# Minibinder variants along a strand edge of an Actinomycetes acyltransferase

The binder covers the edge of a β-sheet on its target, an acyltransferase from Actinomycetes. Leucine, isoleucine and valine side chains form a hydrophobic patch beside this edge, while arginines and histidines line the neighbouring strands and loops. All structures and binding outcomes described here come from computational prediction rather than measurement.

Target sequence: MRAWRWTVWAARYLRVRLTSPRVRIAWPVHLGRGVRLHARRGYGRLIIGPRVHIGDGTAIRAHEGTVRIGAGSVLAARVTLNAYLDIRVGVDCLIADECYLIDFDHRIGDLDRPIKDQGIIKSPIEIGDDCWLGTKAIVTRGVHIGRGAVVGAGAVVTRDVPERAIVGGVPARRIGHRAPEGGLNA

Starting minibinder, 69 residues: ENEKDKDDEFIYAFEFEGKLYWVVIVGGKAKIYENKDGNLFLKKEEDVDAKDIDEIFETAKKLEKEFKQ

This is the structural model for those sequences.
């Protein structure tokens, strides 16, 4: 009956949590179909806060360092987090379909060797709380996006974004600022 | 030096017949859990031989297909 089911359920839940030290997932969390989460041995960690929703086909690759996703955040479909150092997403963020966050670049300074053989440069990405990244936005190495900022669809963010700023374009530039009466005071 | 820190950890989520499942691959072990309201219930476990991320992902997809028939 229901009693034996609850007992078995609790035991299995606790044991799974104790055996997954690199990927920590709080409760409740939704992982859509085809979601892939990877923490590379020796180096990678992935920490997902409670009430996080990860949409279909989204991939999180913690090759080195840590990917952290704050409580209540939504990653939509086919988002990619590609980390070789640190990617932090704050609480209550909305990261729309097909956004791509990458915290490294290939080195290009040695003209005598192929680029693929020159290694990488790593710089952390930080997305503050309550940010909205529009569909297909790209965030590059070392960018800090301030709390409450909005990134327009298709933007390529290569510079820091101030709190509550609105940016767009390629490369992204400031196009506005959030205010308590943003559209209402017009 | 922690032996458990020497293994990749990989989770692949899929849906079958309205139920949510996670394939959890750690080292040479793969486990399929039904995820029911955030609680994991073990449905299948087997040994696997996958060494890099591409092989691990292909293994997870193979396990999904076998689970679904």
């Amino acid at each position: 009956m229901r009693a034996w089911r609850w007992t078995v359920w609790a035991a299995r839940y606790l044991r799974v949590r104790l055996t997954s030290p690199r990927v920590r997932i709080a409760w409740p969390v939704h992982l859509g179909r085809g979601v892939r989460l990877h923490a590379r041995r020796g180096y990678g960690r992935l920490i997902i806060g409670p009430r996080v929703h990860i949409g279909d086909g989204t991939a999180i690759r913690a090759h080195e360092g840590t990917v952290r996703i704050g409580a209540g955040s939504v990653l939509a479909a086919r988002v990619t987090l590609n980390a070789y150092l640190d990617i932090r997403v704050g609480v209550d963020c909305l990261i729309a379909d097909e956004c791509y966050l990458i915290d490294f670049d290939h080195r290009i300074g040695d003209l005598d060797r192929p680029i693929k053989d020159q290694g990488i440069i790593k710089s952390p990405i930080e997305i503050g709380d309550d940010c909205w990244l529009g569909t297909k936005a790209i965030v590059t190495r070392g960018v800090h996006i301030g709390r409450g900022a909005v990134v327009g669809a298709g933007a390529v963010v290569t510079r820091d974004v101030p709190e509550r700023a609105i940016v767009g374009g390629v490369p992204a530039r400031r196009i506005g600022h959030r205010a308590p009466e943003g559209g209402l005071n017009a | 030096e922690n032996e458990k820190d020497k293994d990749d950890e990989f989770i692949y989520a899929f849906e079958f017949e309205g139920k949510l499942y996670w394939v959890v691959i750690v080292g040479g072990k793969a486990k399929i859990y039904e995820n029911k309201d955030g609680n994991l219930f073990l449905k299948k476990e087997e040994d696997v031989d996958a060494k890099d991320i591409d092989e691990i992902f292909e293994t997870a997809k193979k396990l999904e297909k076998e689970f679904k028939q």

The binder's first strand pairs with the target backbone from Gly34 to Ala39, with further contacts coming mainly from the binder's N-terminal loop, second strand and helix. Each candidate is compared with the parent sequence, meaning the best design up to that point.

## 1. D5N and F10L

Binder Asp5, in the N-terminal loop, hydrogen-bonds through its backbone to target Arg22 and Gly42. Binder Phe10, in the first strand, rests on target Arg36 and His38.

The candidate performs about as well as the parent sequence in silico and is not kept. Asn5 has no lasting target contact, and Leu10 retains only target His38. The lost contacts appear dispensable here, although the substitutions are not tested separately.

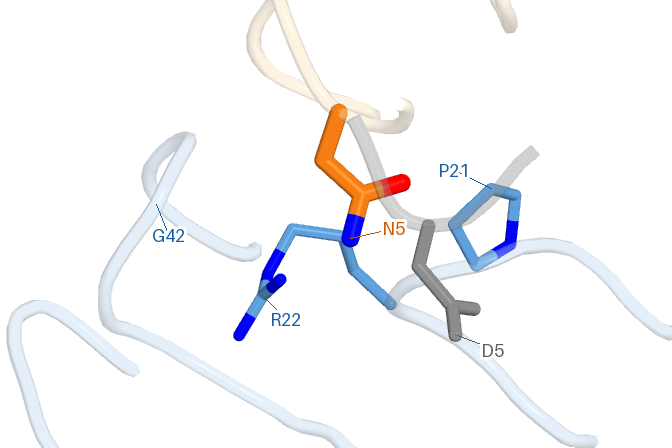
D5N near target Pro21, Arg22 and Gly42, with the old binder overlaid on the new pose, the old side chain gray, the new one orange and target residues blue. The close-ups each come from a single predicted structure, whose polar contacts are dashed; the text counts only contacts that most of the models share.

## 2. F14K and Y33F

Phe14 in the binder's first strand grazes target Arg33, while Tyr33 in its third strand has no consistent target contact.

The pair brings a predicted loss and is set aside. The binder cannot be placed reliably. Lysine may be repelled by the arginine, or either substitution may disturb the binder's fold, but the sparse contacts do not settle the cause.

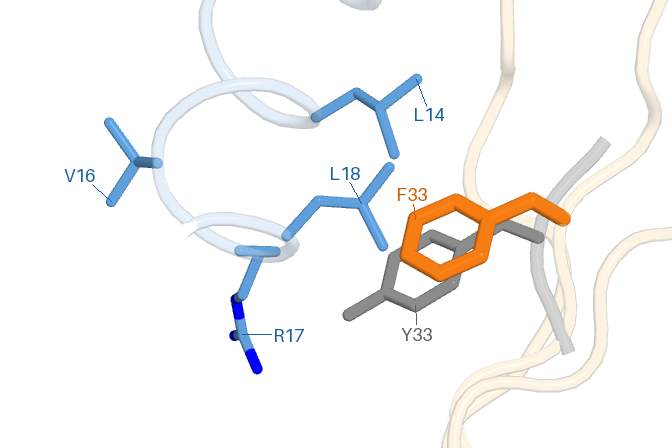
Y33F with target Leu14, Val16, Arg17 and Leu18.

## 3. A13P

Binder Ala13, in the first strand, sits against target Leu31 and shares backbone hydrogen bonds with target Gly34 and Val35.

This candidate underperforms in silico and is dropped. No dependable arrangement of the complex emerges. Proline lacks an amide hydrogen and restricts backbone geometry, so it probably interrupts the strand pairing.

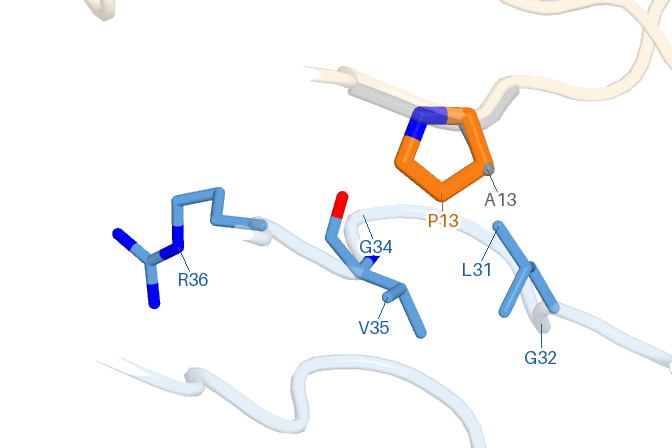
A13P overlaid on the parent's pose, near target Leu31, Gly34 and Val35.

## 4. K6D and D7S

Both positions lie in the binder's N-terminal loop. Lys6 brushes target Arg41, and Asp7 makes glancing contact with target Arg22 and Arg41.

The result is a large predicted gain, and the candidate becomes the parent sequence. The new residues touch the same arginines just as lightly. Elsewhere, binder Ile11 and Val24 now meet target Leu18, while binder Asp5 loses its backbone bond to target Gly42. Removing a positive charge and moving the acid along the loop plausibly suits this arginine-rich region, but neither substitution can be credited alone.

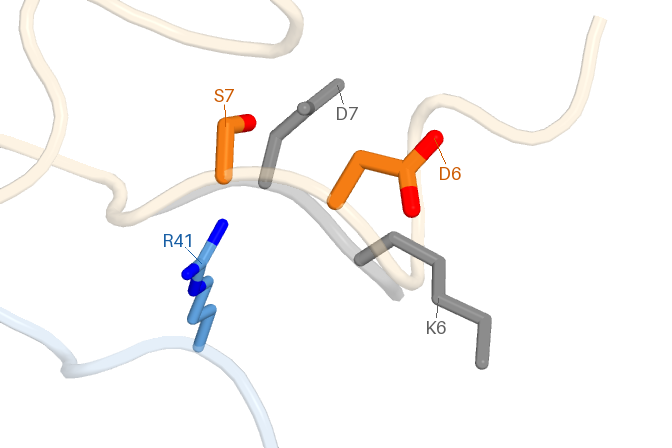
K6D and D7S beside target Arg41.

## 5. I11K

Ile11, in the binder's first strand, nestles among target Leu18, Ile25 and Leu37 and pairs with the Leu37 backbone.

A large predicted loss follows, so isoleucine stays. The candidate has no reliable docked position. Lysine would bring a charge into a hydrophobic patch, probably giving up water without finding a compensating partner.

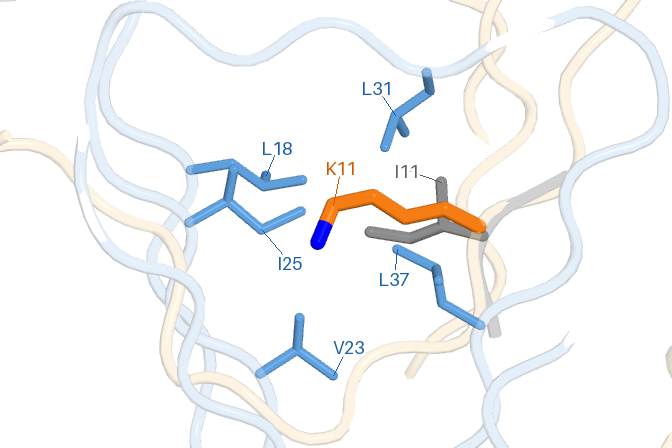
I11K overlaid on the parent's pose, among target Leu18, Val23, Ile25, Leu31 and Leu37.

## 6. I53E

Binder Ile53 projects from the helix onto target His38 and Arg61.

Glutamate outperforms isoleucine in silico and is carried forward. Binder Glu53 still lies against target His38 and forms a salt bridge with target Arg61. The likely benefit is that a positively charged neighbour now meets a complementary charge where it previously met only hydrocarbon.

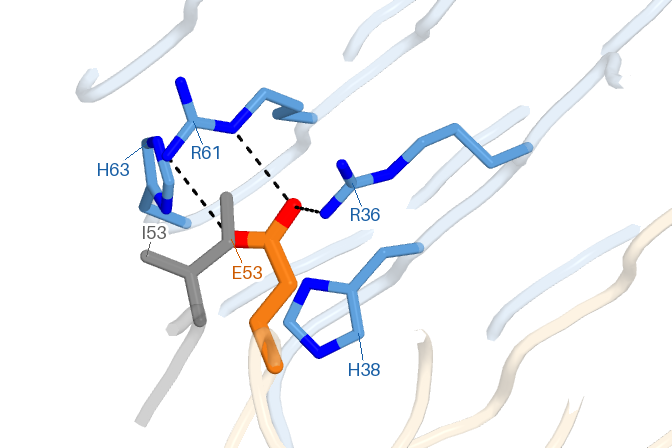
I53E with target Arg36, His38, Arg61 and His63.

## 7. A13Y

The methyl group of binder Ala13 touches target Leu31, next to the backbone pairing with target Gly34 and Val35.

The candidate underperforms by a wide margin in silico and is discarded. Its placement on the target is uncertain. With the two backbones so close, there is probably too little room for a tyrosine ring.

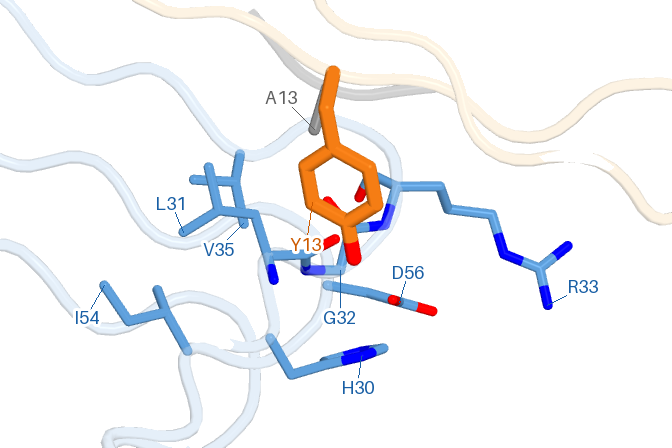
A13Y overlaid on the parent's pose, near target His30, Leu31, Arg33 and Val35.

## 8. I11W

In the current parent sequence, binder Ile11 leans on target Leu37 and hydrogen-bonds with its backbone.

Tryptophan produces a large predicted loss and is not retained. No trustworthy complex is obtained. Taken with I11K, this suggests that the position needs a suitable shape as well as hydrophobicity: compact, β-branched isoleucine favors a strand, whereas an indole may crowd the patch.

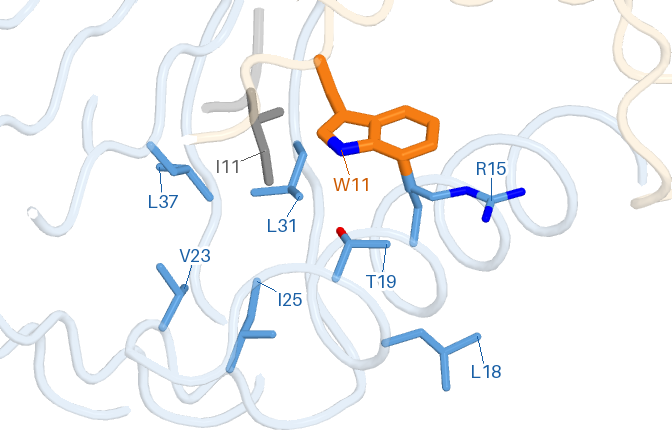
I11W surrounded by target Leu18, Val23, Ile25, Leu31 and Leu37.

## 9. Y12R and E53Y

Binder Tyr12, in the first strand, lies over target Gly34. Glu53 on the binder's helix contacts target His38 and forms a salt bridge with target Arg61.

Together the substitutions give a large predicted loss, leaving the parent sequence unchanged. The modelled complex is too uncertain to reveal new contacts. Arginine adds positive charge near an already basic surface, and tyrosine cannot keep the salt bridge. Either or both may be responsible.

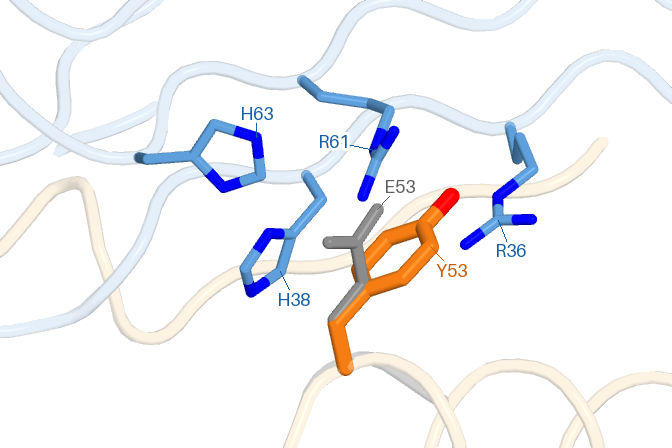
E53Y overlaid on the parent's pose, with target Arg36, His38, Arg61 and His63.

## 10. L20Q

Leu20 belongs to the binder's second strand and makes no persistent contact with the target.

The candidate shows a predicted gain and takes over as the parent sequence. Gln20 lightly touches target His30 and Leu31, and binder Asp8 recovers a salt bridge with target Arg41 that the starting design also has. A polar amide may suit the rim of the interface better than leucine, though such faint contacts leave the gain largely unexplained.

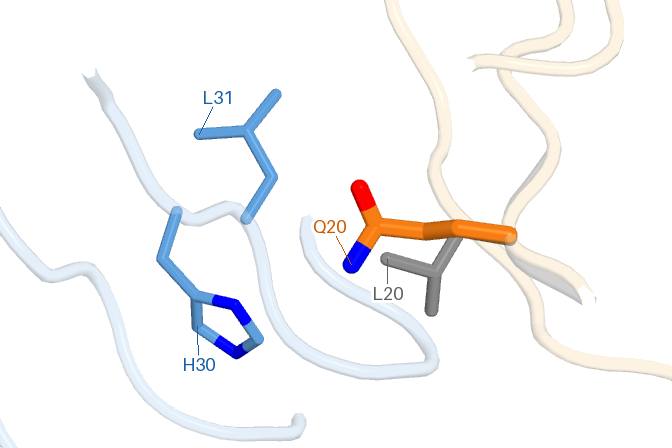
L20Q next to target His30 and Leu31.

## 11. E9K

Binder Glu9, early in the first strand, rests against target Arg22, hydrogen-bonds to the backbone of target Val23 and pairs its own backbone with that of target Ala39.

The charge reversal causes a large predicted loss and is rejected. No convincing binding position is found. Lysine is probably repelled by the arginine, and its side chain cannot accept hydrogen bonds as a carboxylate does.

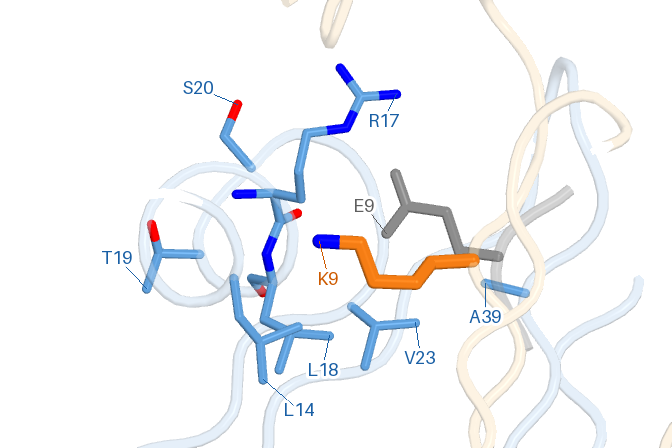
E9K overlaid on the parent's pose, near target Arg17, Ser20, Val23 and Ala39.

## 12. A13W

Binder Ala13 still faces target Leu31 from the stretch of strand that pairs with target Gly34 and Val35.

In silico, the candidate falls far below the parent sequence, and alanine remains. The binder's position is unresolved. As with tyrosine, a bulky ring would likely push the paired strands apart.

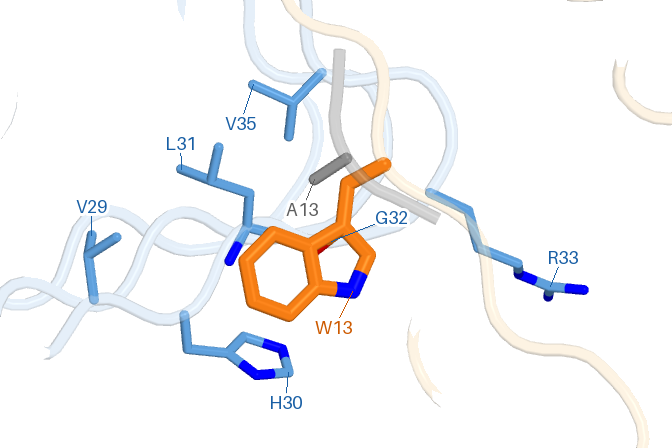
A13W with target Val29, His30, Leu31 and Val35.

## 13. E9D

This substitution shortens binder Glu9, which touches target Arg22 and bonds to the backbones of target Val23 and Ala39.

Predicted performance is essentially unchanged, so the parent sequence keeps glutamate. Asp9 preserves the Ala39 pairing, hydrogen-bonds to target Ser20 and the Arg22 backbone, and forms a salt bridge with Arg22. Binder Ile11, Val24 and Val26 gain contacts with target Val23, Thr19 and Ser20, respectively. However, binder Asp6 loses a hydrogen bond to target Gly42, and binder Asp8 its salt bridge with target Arg41. These changes may cancel out. Alongside E9K, the result suggests that charge matters more here than length.

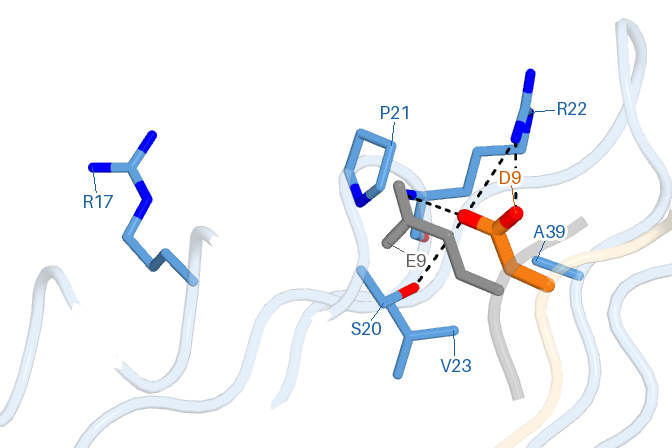
E9D with target Ser20, Arg22, Val23 and Ala39.

## 14. K4D and E53H

Lys4 in the binder's N-terminal loop has no stable target contact in the parent sequence. Binder Glu53 lies against target His38 and Arg61, forming a salt bridge with the latter.

The candidate strongly underperforms in silico and is not adopted. Asp4 likewise finds no steady partner. His53 touches both target residues and hydrogen-bonds to His38, but the salt bridge is gone, as is the one between binder Asp8 and target Arg41. Weaker charge pairing is a plausible cause, consistent with I53E, although a contribution from K4D cannot be excluded.

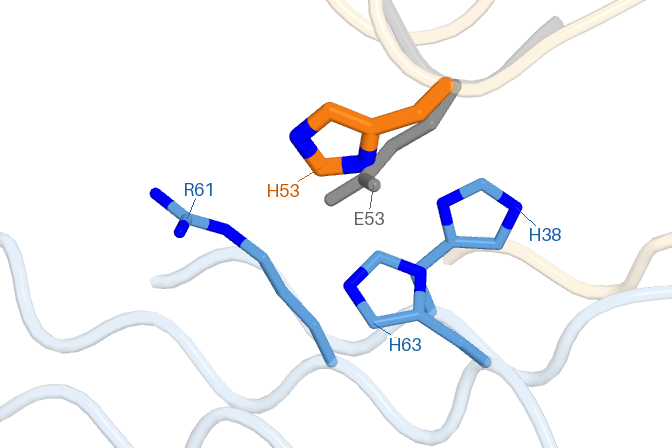
E53H facing target His38, Arg61 and His63.

## 15. A13H

Histidine replaces binder Ala13, the first-strand residue that contacts target Leu31 and bonds to the backbone of target Gly34 and Val35.

The predicted loss is large, and the parent sequence stands. The candidate cannot be docked with any certainty. Histidine is smaller and more polar than tryptophan yet also fares badly, which points to limited space as the problem shared by all three aromatic substitutions.

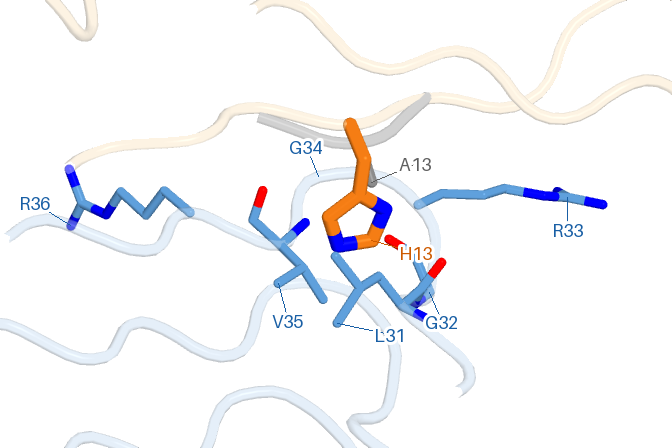
A13H overlaid on the parent's pose, near target Leu31, Gly34 and Val35.

## 16. N2S

Asn2, in the loop at the binder's N-terminus, has no regular contact with the target.

The outcome is neutral in silico, and the substitution is not carried forward. Ser2 does not engage the target either, so exchanging these small polar residues probably matters little to the interface.

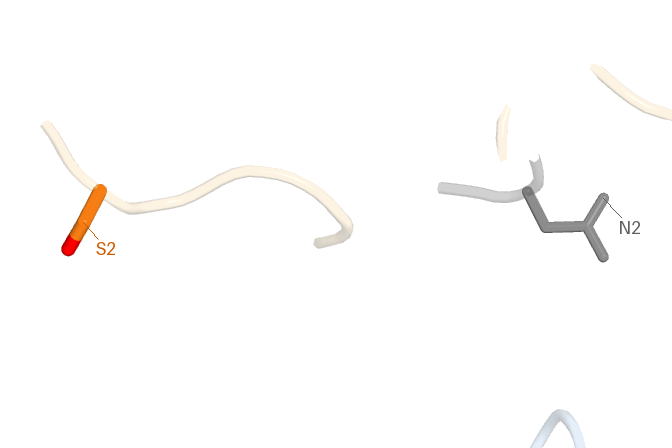
N2S with the old binder overlaid on the new pose and no target residue close enough to draw.

## 17. W22V

From the binder's second strand, Trp22 spreads across target Leu18, Ile25, Val29 and Leu31.

Valine leads to a large predicted loss, so tryptophan is retained. Val22 only skims target Leu31. Farther away, binder Asp6 loses its salt bridge with target Arg22 and its contacts with target Arg41 and Gly42. Although hydrophobic, valine seems too small to cover the patch that the indole spans.

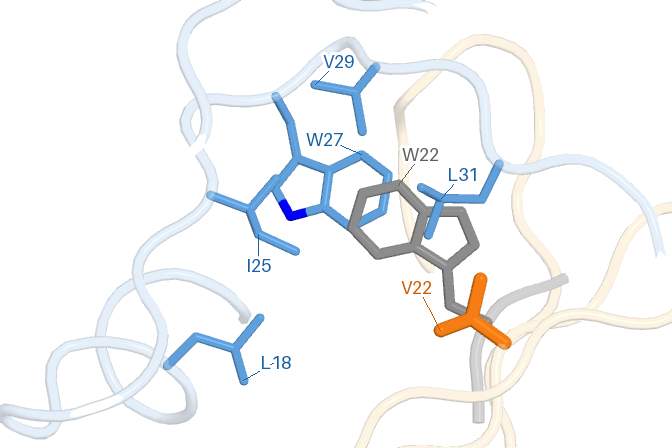
W22V opposite target Leu18, Ile25, Trp27, Val29 and Leu31.

## 18. G38I

Binder Gly38 sits in a loop, in marginal contact with target Trp27.

The candidate underperforms the parent sequence in silico and is not kept. Ile38 touches Trp27 just as faintly, while packing is lost between binder Trp22 and target Val29 and between binder Glu53 and target Arg61. The loop may need a backbone shape that glycine adopts easily, with isoleucine shifting how the binder sits.

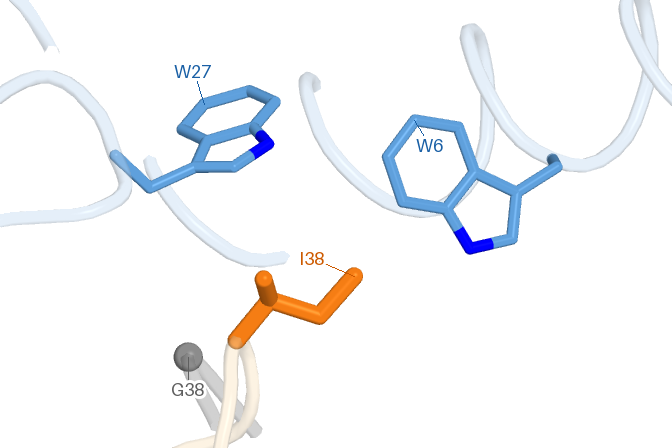
G38I near target Trp6 and Trp27.

## The best design and what the target wants

Candidate 10 is the best design overall. It carries K6D, D7S, L20Q and I53E, shows a large predicted gain over the start, and has a confidently modelled interface.

Final sequence: ENEKDDSDEFIYAFEFEGKQYWVVIVGGKAKIYENKDGNLFLKKEEDVDAKDEDEIFETAKKLEKEFKQ

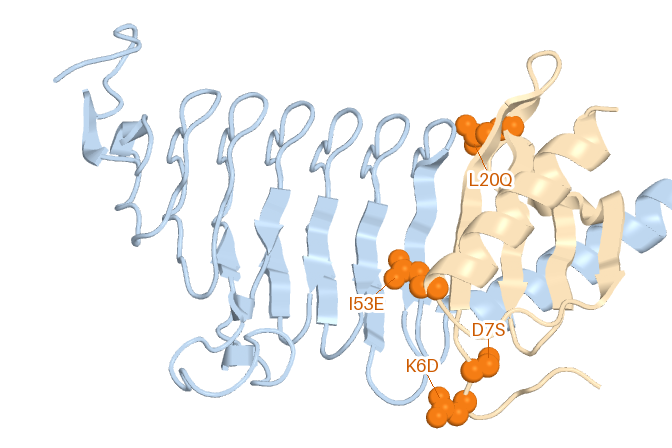
The whole final complex, with the target pale blue, the binder pale orange and side chains that differ from the start shown as orange spheres.

The predictions favor a binder that extends the target's sheet, with binder Glu9, Ile11 and Ala13 pairing along target Gly34 to Ala39. Binder position 9 prefers an acid of either length, position 11 a medium-sized hydrophobic residue such as isoleucine, and position 13 a small one such as alanine. Beside this strand, the broad ring of binder Trp22 covers the hydrophobic patch. Binder Phe10, Tyr12 and Phe57 add packing, though their individual importance is not established.

Around this core, the predictions favor acids facing arginines: binder Asp6, Asp8, Glu15 and Glu53 form salt bridges with target Arg22, Arg41, Arg33 and Arg61, respectively. Of these, only Glu53 is supported by a single substitution. At the rim, glutamine is preferred to leucine at binder position 20, and glycine to isoleucine at 38.

The binder substitutions to avoid, according to the predictions, are lysine at 9 or 11, tryptophan at 11, proline or an aromatic ring at 13, and a small side chain such as valine at 22.